Q: The target is molybdenum cofactor biosynthesis protein MoaD, from Bacteroidota.

Target sequence: MPTIKFTSNLKRFYPNLSPIHADCKTVKEAVDLIEQNYSGLKDYIVDENGSLRKHVNIFVGNQLIKDRKSLQDVLKDGDEVYVMQALSGG

Starting binder: MSLMERRLRRIMEEELARLPGVPPDEVARARDFGRQLVDLFMEEGNEDLARFRTMMQNIVDDYRRNFGRQ

Co-folded model of the target and the binder:
């Protein structure tokens, strides 16, 4: 079962943000599950087209996801998904 | 600051130094990603410095590809 983890910047908007353990098969499904658990959080992660925002990175393990447009990167049992948002320092 | 956090931050800065030609605001954003990765490793007690460096390299390489001089 994949584990979805968050870094400190997103915790500023959702102080109770905790890792999610869920049976999701793609990064897209992981983002949808994030929204189910934390209303409004998906808007911080993707734009209106469902593409990953420029100031957001997602790792699966130690690799950045390859499909920023449709988030179809495959998730396997035991994968760690890290959702990271940079502050708008740029 | 703990010894481990110093080591992670040193690796972060070494990798961020590979961003010549990237606009300063994008370098600042890349640094903020690096800081968050440091925080994640510290939170998890993860001491795998080679893995941290690989993840930082992937961030930096993505920025070089997208915002470096063409």
């Amino acid at each position: 079962m994949p584990t979805i983890k968050f870094t400190s910047n997103l915790k500023r908007f959702y102080p109770n943000l905790s890792p999610i353990h869920a049976d999701c098969k793609t990064v897209k499904e992981a983002v949808d599950l994030i929204e189910q658990n934390y209303s409004g959080l998906k808007d911080y992660i993707v734009d209106e087209n469902g593409s990953l925002r420029k100031h957001v990175n997602i790792f699966v393990g130690n690799q950045l996801i390859k499909d920023r447009k449709s988030l179809q990167d495959v998730l396997k049992d035991g994968d760690e998904v890290y959702v990271m948002q940079a502050l708008s320092g740029g | 600051m703990s010894l481990m956090e110093r080591r992670l931050r040193r690796i972060m800065e070494e990798e961020l130094a590979r961003l010549p030609g990237v606009p300063p605001d994008e370098v600042a954003r890349a640094r903020d990603f690096g800081r968050q990765l440091v925080d994640l490793f510290m939170e998890e007690g993860n001491e795998d410095l080679a893995r941290f460096r690989t993840m930082m390299q992937n961030i930096v390489d993505d920025y070089r590809r997208n915002f470096g001089r063409q």

A: All structures and binding effects here are model predictions, so experiments might show otherwise.

Q: The first variant has Q to L at binder position 36 and D to F at 62. The glutamine touches target T7 and N9, the aspartate target L64. Would this tighten or loosen the predicted grip?

A: Tighten it greatly, making this the current lead. Leucine trades a hydrogen bond for packing against target T7, M84, Q85 and A86, while phenylalanine meets L64 and R68. Both probably bury more nonpolar surface.

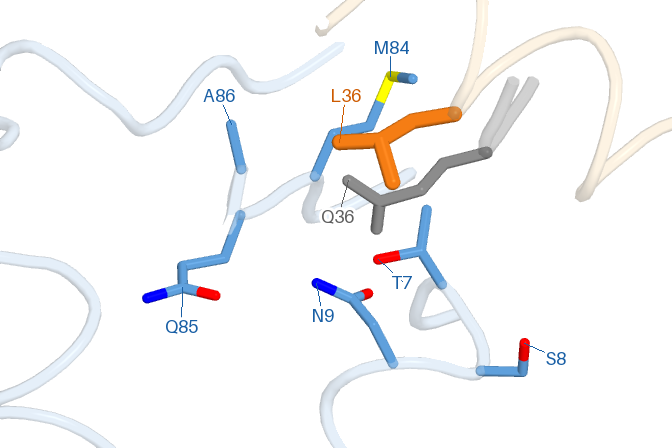
Q to L at position 36, old side chain gray and new orange, with target T7, M84 and A86 in blue. Each close-up shows one of several predicted models, with close polar atoms joined by dashes; the description keeps to bonds found in a majority of the models.

Q: Next come F to I at position 33, L to V at 37 and R to Y at 51. The originals contact, respectively, the target's H55–N57 stretch plus M84 and A86; M84; and N62 and E80. Is the effect on affinity positive, negative or null?

A: Strongly negative, as modelled. Isoleucine reaches only target N57 and A86, and the E80 salt bridge disappears. Either loss could matter.

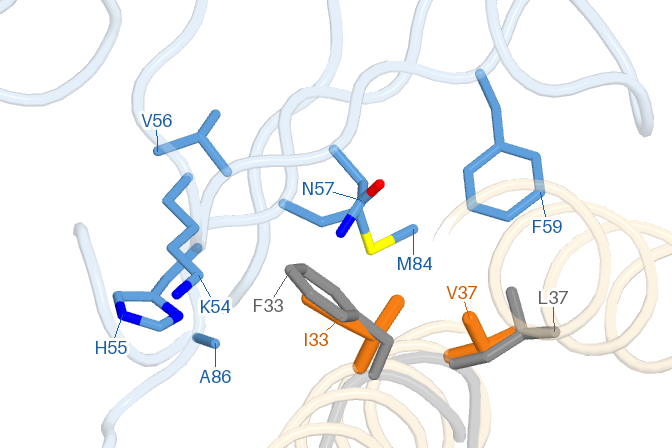
F to I at position 33 and L to V at 37, with target N57 and M84.

Q: How is binding favourability affected by L to H at position 36 and E to Q at 44? The leucine lies against target M84, and the glutamate pairs with K5.

A: It drops sharply in the prediction. Histidine bonds to target Q85's backbone but leaves M84, and glutamine forfeits the salt bridge, probably a poor exchange.

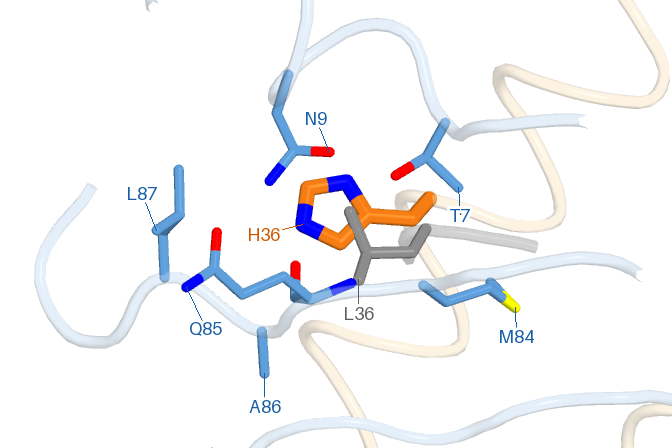
L to H at position 36, with target T7, M84 and Q85.

Q: Take D to W at position 32, which grazes target A86, and M to Y at 55, which contacts F59 and N62. Is binding better or worse than the current lead's?

A: Much worse, by prediction. Tryptophan rests on target A86, while tyrosine shifts toward G61 and Y82. Lost packing on F59, and between position 36 and M84, may be responsible.

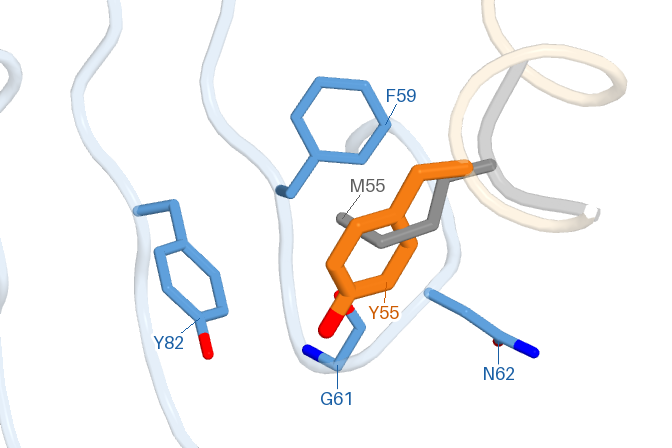
M to Y at position 55, with target F59, G61 and Y82.

Q: Consider P to D at position 20, without steady contact, plus L to Q at 36 and F to D at 62, whose partners include target M84 and R68. Is this variant a stronger binder?

A: No, it is predicted to be weaker. Glutamine hydrogen-bonds to target S8 and N9, but that apparently cannot replace the packing these two reversions remove.

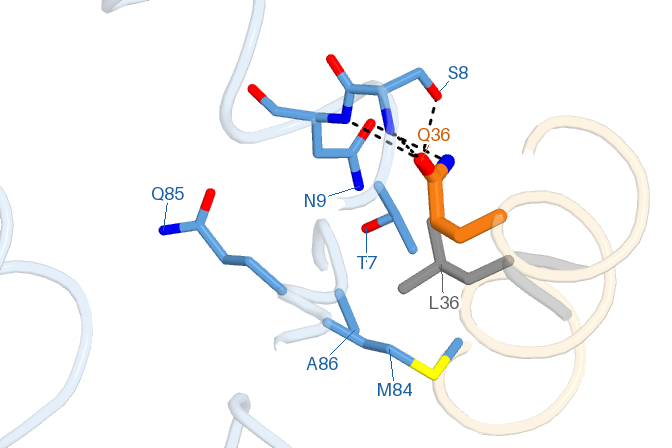
L to Q at position 36, with target S8, N9 and M84.

Q: Are I to R at position 59 and Y to H at 63 harmful or helpful? The isoleucine sits against target F59, and the tyrosine brushes N57.

A: Very harmful, the predictions suggest. The binder cannot be placed reliably, so its new contacts are unknown. Charge may be unwelcome on that hydrophobic patch.

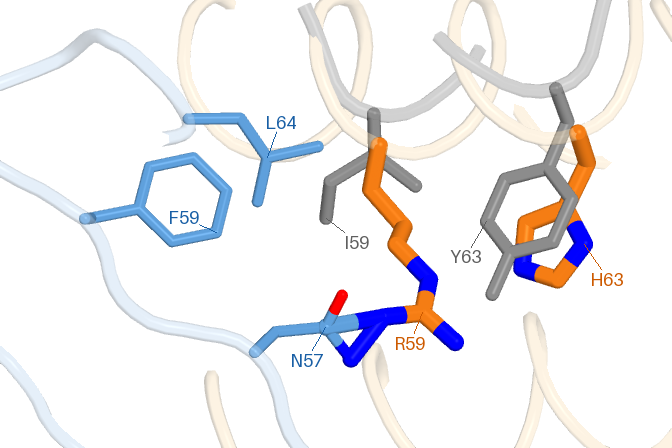
I to R at position 59 and Y to H at 63, with target N57 and F59.

Q: Would L to F at position 40, E to N at 43 and I to F at 59 tighten or loosen the grip? These touch target Y82, S8 and F59, respectively.

A: Loosen it, in the model. Position 40 adds target K5 and F6, but 43 loses its S8 hydrogen bond and 59 moves from F59 to L64. The losses seem to outweigh the gains.

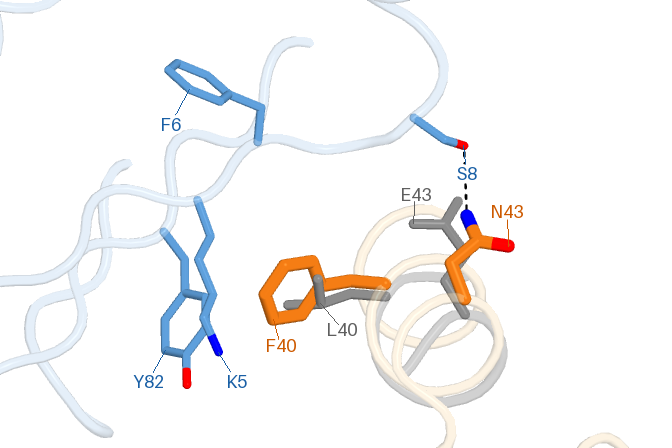
L to F at position 40 and E to N at 43, with target K5, S8 and Y82.

Q: What about F to Q at position 33 and L to T at 36, both now touching target M84 and A86? Is the affinity effect positive, negative or null?

A: Negative, as computed. Glutamine hydrogen-bonds to target N57 and H55's backbone, while threonine keeps only T7. Neither covers M84, a likely cost.

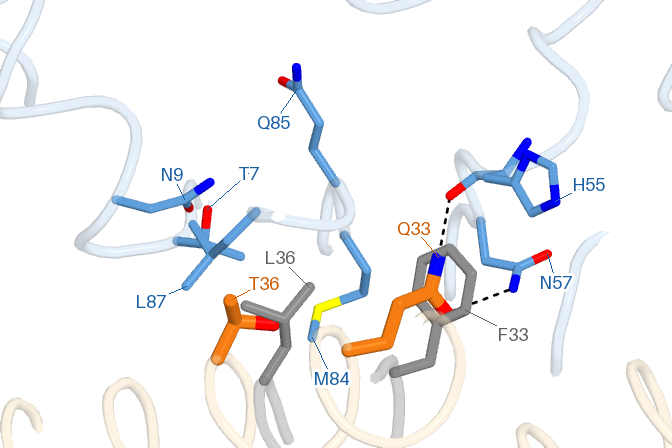
F to Q at position 33 and L to T at 36, with target T7, N57 and M84.

Q: Now come M to P at position 1, without steady contact; R to E at 29, beside target K54; and N to A at 58, bonded to N62's backbone. How does binding favourability respond?

A: It is predicted to be about unchanged, so the current lead stays. Glutamate replaces a like-charge encounter with a salt bridge to target K54 and bonds to H55. Alanine swaps its hydrogen bond for packing against F59 and L64. The contacts don't explain the tie.

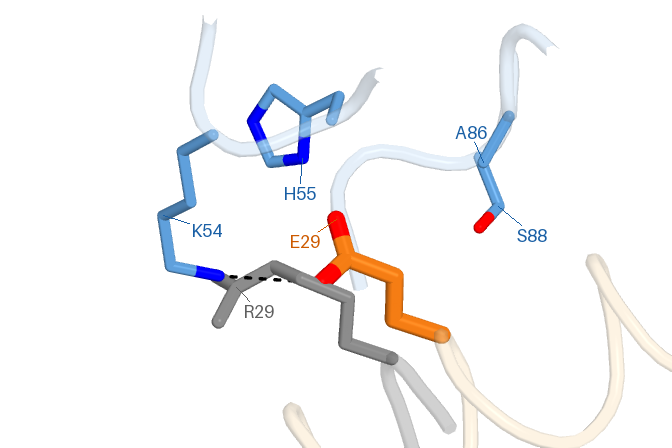
R to E at position 29, with target K54 and H55.

Q: Tell me whether F to Y at position 33, L to R at 36 and F to W at 62 leave binding better or worse. The first two share target M84 and A86, and the third contacts L64 and R68.

A: Far worse, in the prediction. Both new rings keep the old partners, but arginine touches only target T7 and N9, making it the likeliest cause.

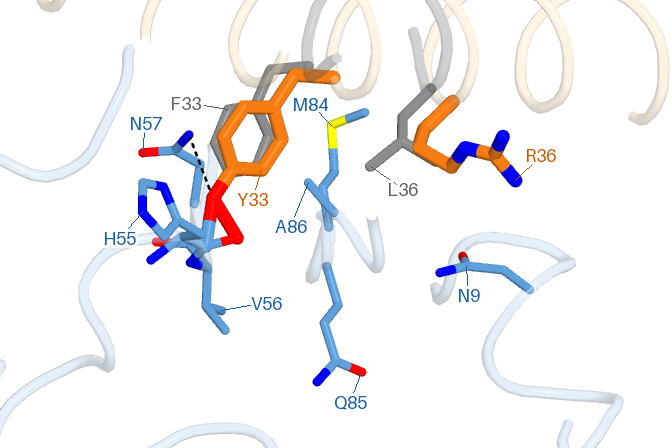
F to Y at position 33 and L to R at 36, with target N9, N57 and M84.

Q: Do L to A at position 40, E to Q at 44 and M to R at 55 make a stronger binder? Their respective target partners are Y82, K5, and F59 with N62.

A: No, a much weaker one is expected. Arginine gains a salt bridge to target E80 and bonds to G61 and N62. Losing the K5 pairing and shrinking the side chain on Y82 may cost more.

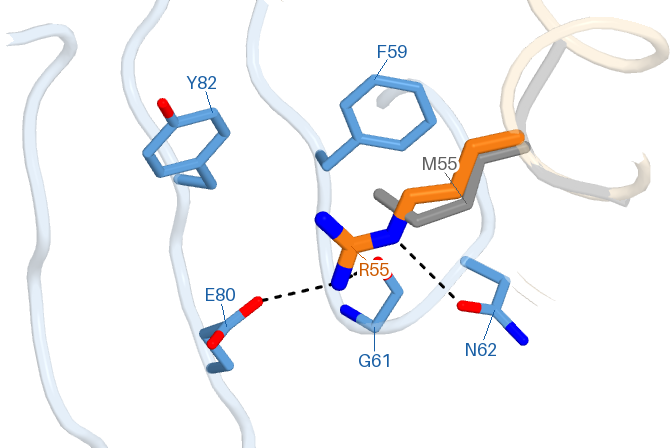
M to R at position 55, with target G61, N62 and E80.

Q: Is it harmful or helpful to combine L to R at position 36, E to H at 43 and T to L at 54? Their target contacts include M84, S8 and N62, respectively.

A: Decidedly harmful, as modelled. Arginine reaches target N9, Q85 and L87, histidine has no stable partner, and leucine only skims N62. Leaving M84 is again a plausible penalty.

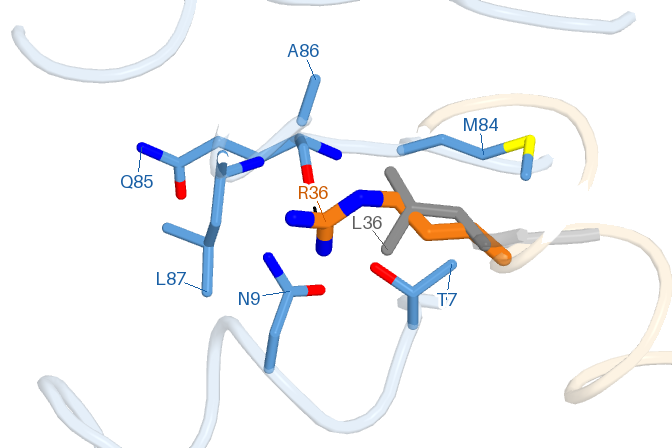
L to R at position 36, with target N9, M84 and L87.

Q: Take R to E at position 29, beside target K54; D to S at 32, grazing A86; and F to Y at 67, without steady contact. Would the grip tighten or loosen?

A: Tighten, by prediction, and this becomes the current lead. Glutamate pairs with target K54 and bonds to H55, tyrosine also meets K54, and serine stays peripheral. Charge matching probably helps, though the same glutamate brings no net gain in its earlier combination.

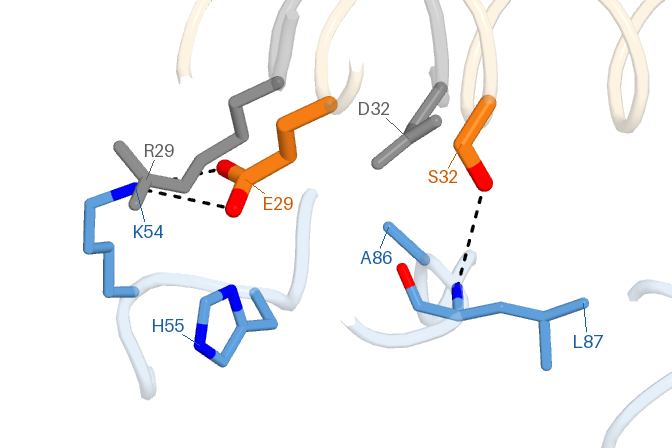
R to E at position 29 and D to S at 32, with target K54, H55 and A86.

Q: Next are L to E at position 40, on target Y82; E to R at 43, now paired with K11; and Y to I at 63, brushing N57. Is the affinity effect positive, negative or null?

A: Strongly negative, as computed. Glutamate still touches target Y82, but the other two lack stable contacts, and positions 29 and 67 lose their hold on K54. Charge against Y82 and the broken K11 pairing are plausible causes.

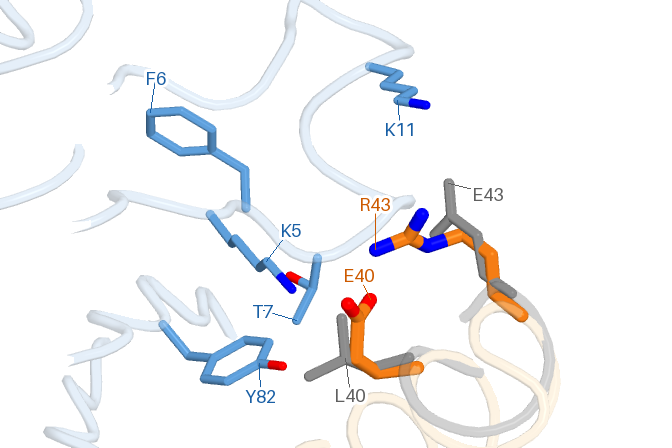
L to E at position 40 and E to R at 43, with target K11 and Y82.

Q: How do S to D at position 32, F to K at 33 and D to Q at 39 affect binding favourability? The ring spans target H55–N57, M84 and A86, while the others make only glancing contact.

A: It falls steeply in the model. Lysine keeps only target N57, the other two touch little, and salt bridges to K54 vanish. Losing the ring's packing probably matters.

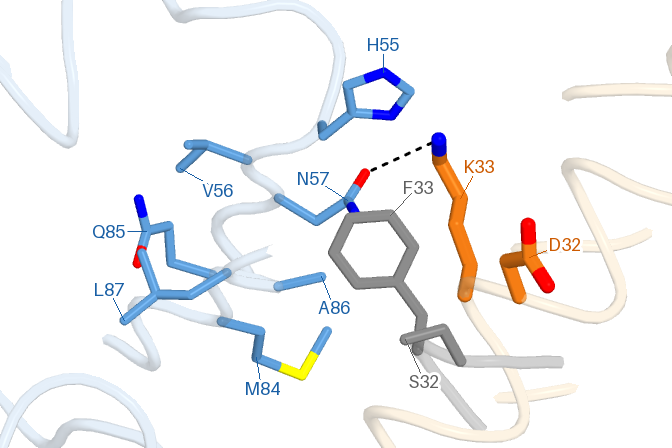
F to K at position 33 and S to D at 32, with target N57, M84 and A86.

Q: Is binding better or worse with L to R at position 37, on target M84, and N to H at 58, bonded to N62's backbone?

A: Predicted binding is far worse, with no trustworthy arrangement to read contacts from. Arginine may be a poor match for the target's nonpolar M84.

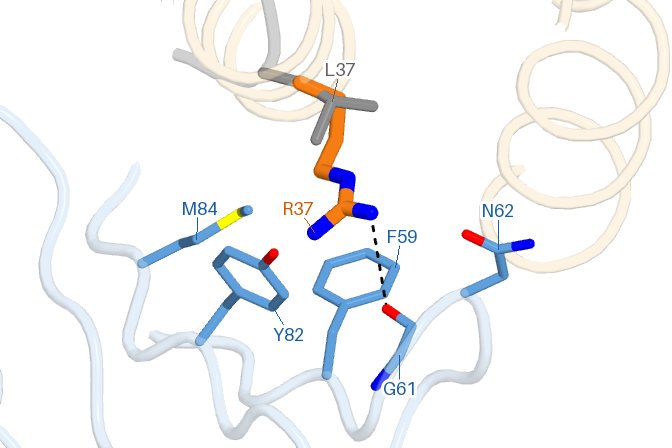
L to R at position 37, with target F59, Y82 and M84.

Q: Consider F to H at position 33, spanning target H55–N57, M84 and A86; N to A at 58, bonded to N62; and R to P at 69, without steady contact. Is this a stronger binder?

A: Yes, it is predicted to be stronger and becomes the current lead. Histidine keeps most of the ring's packing and hydrogen-bonds to target N57 and H55's backbone, while alanine meets F59. A polar ring plausibly suits this site, though no substitution is tested alone.

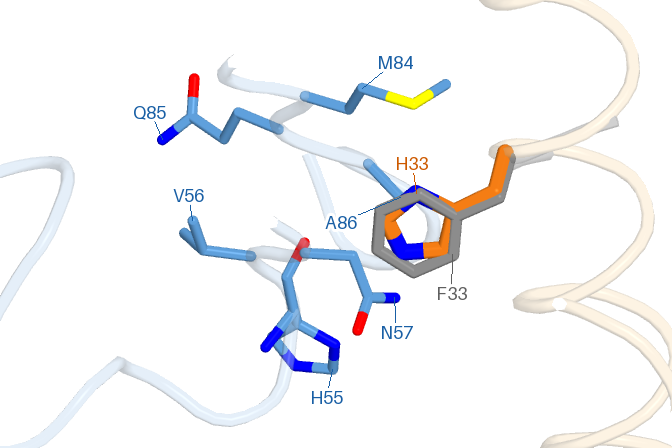
F to H at position 33, with target H55, N57 and M84.

Q: Which design is best overall?

A: This one, predicted to bind far better than the start: MSLMERRLRRIMEEELARLPGVPPDEVAEARSHGRLLVDLFMEEGNEDLARFRTMMQAIVDFYRRNYGPQ

It carries forward E at position 29, S at 32, H at 33, L at 36, A at 58, F at 62, Y at 67 and P at 69.

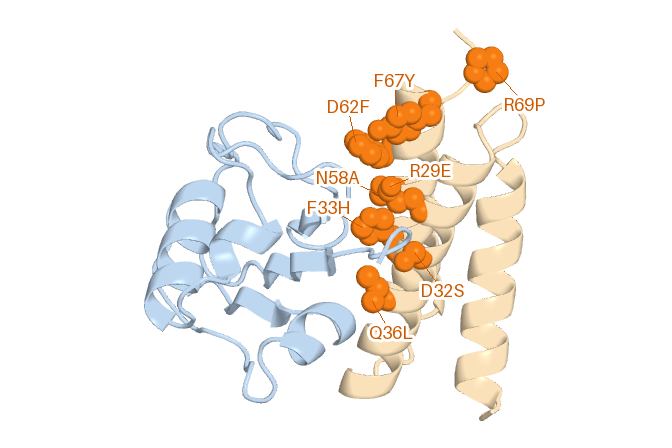
The final complex, with the target pale blue, the binder pale orange and changed side chains as orange spheres.

Q: What does this target want from a binder?

A: The predictions favour a nonpolar centre on two binder helices: leucines at 36 and 37 on target M84, leucine at 40 on Y82, methionine at 55 and isoleucine at 59 on target F59, and phenylalanine at 62 on L64 and R68. Position 33 seems to suit a ring that both packs and hydrogen-bonds. Around these, glutamates at 29, 43 and 44 match target K54, K11 and K5.

Because substitutions come in groups, each preference is an inference. Still, the predictions disfavour variants that put polar or charged residues into the nonpolar centre, remove the ring at 33, or give up the acids facing the target's lysines, even when new hydrogen bonds appear.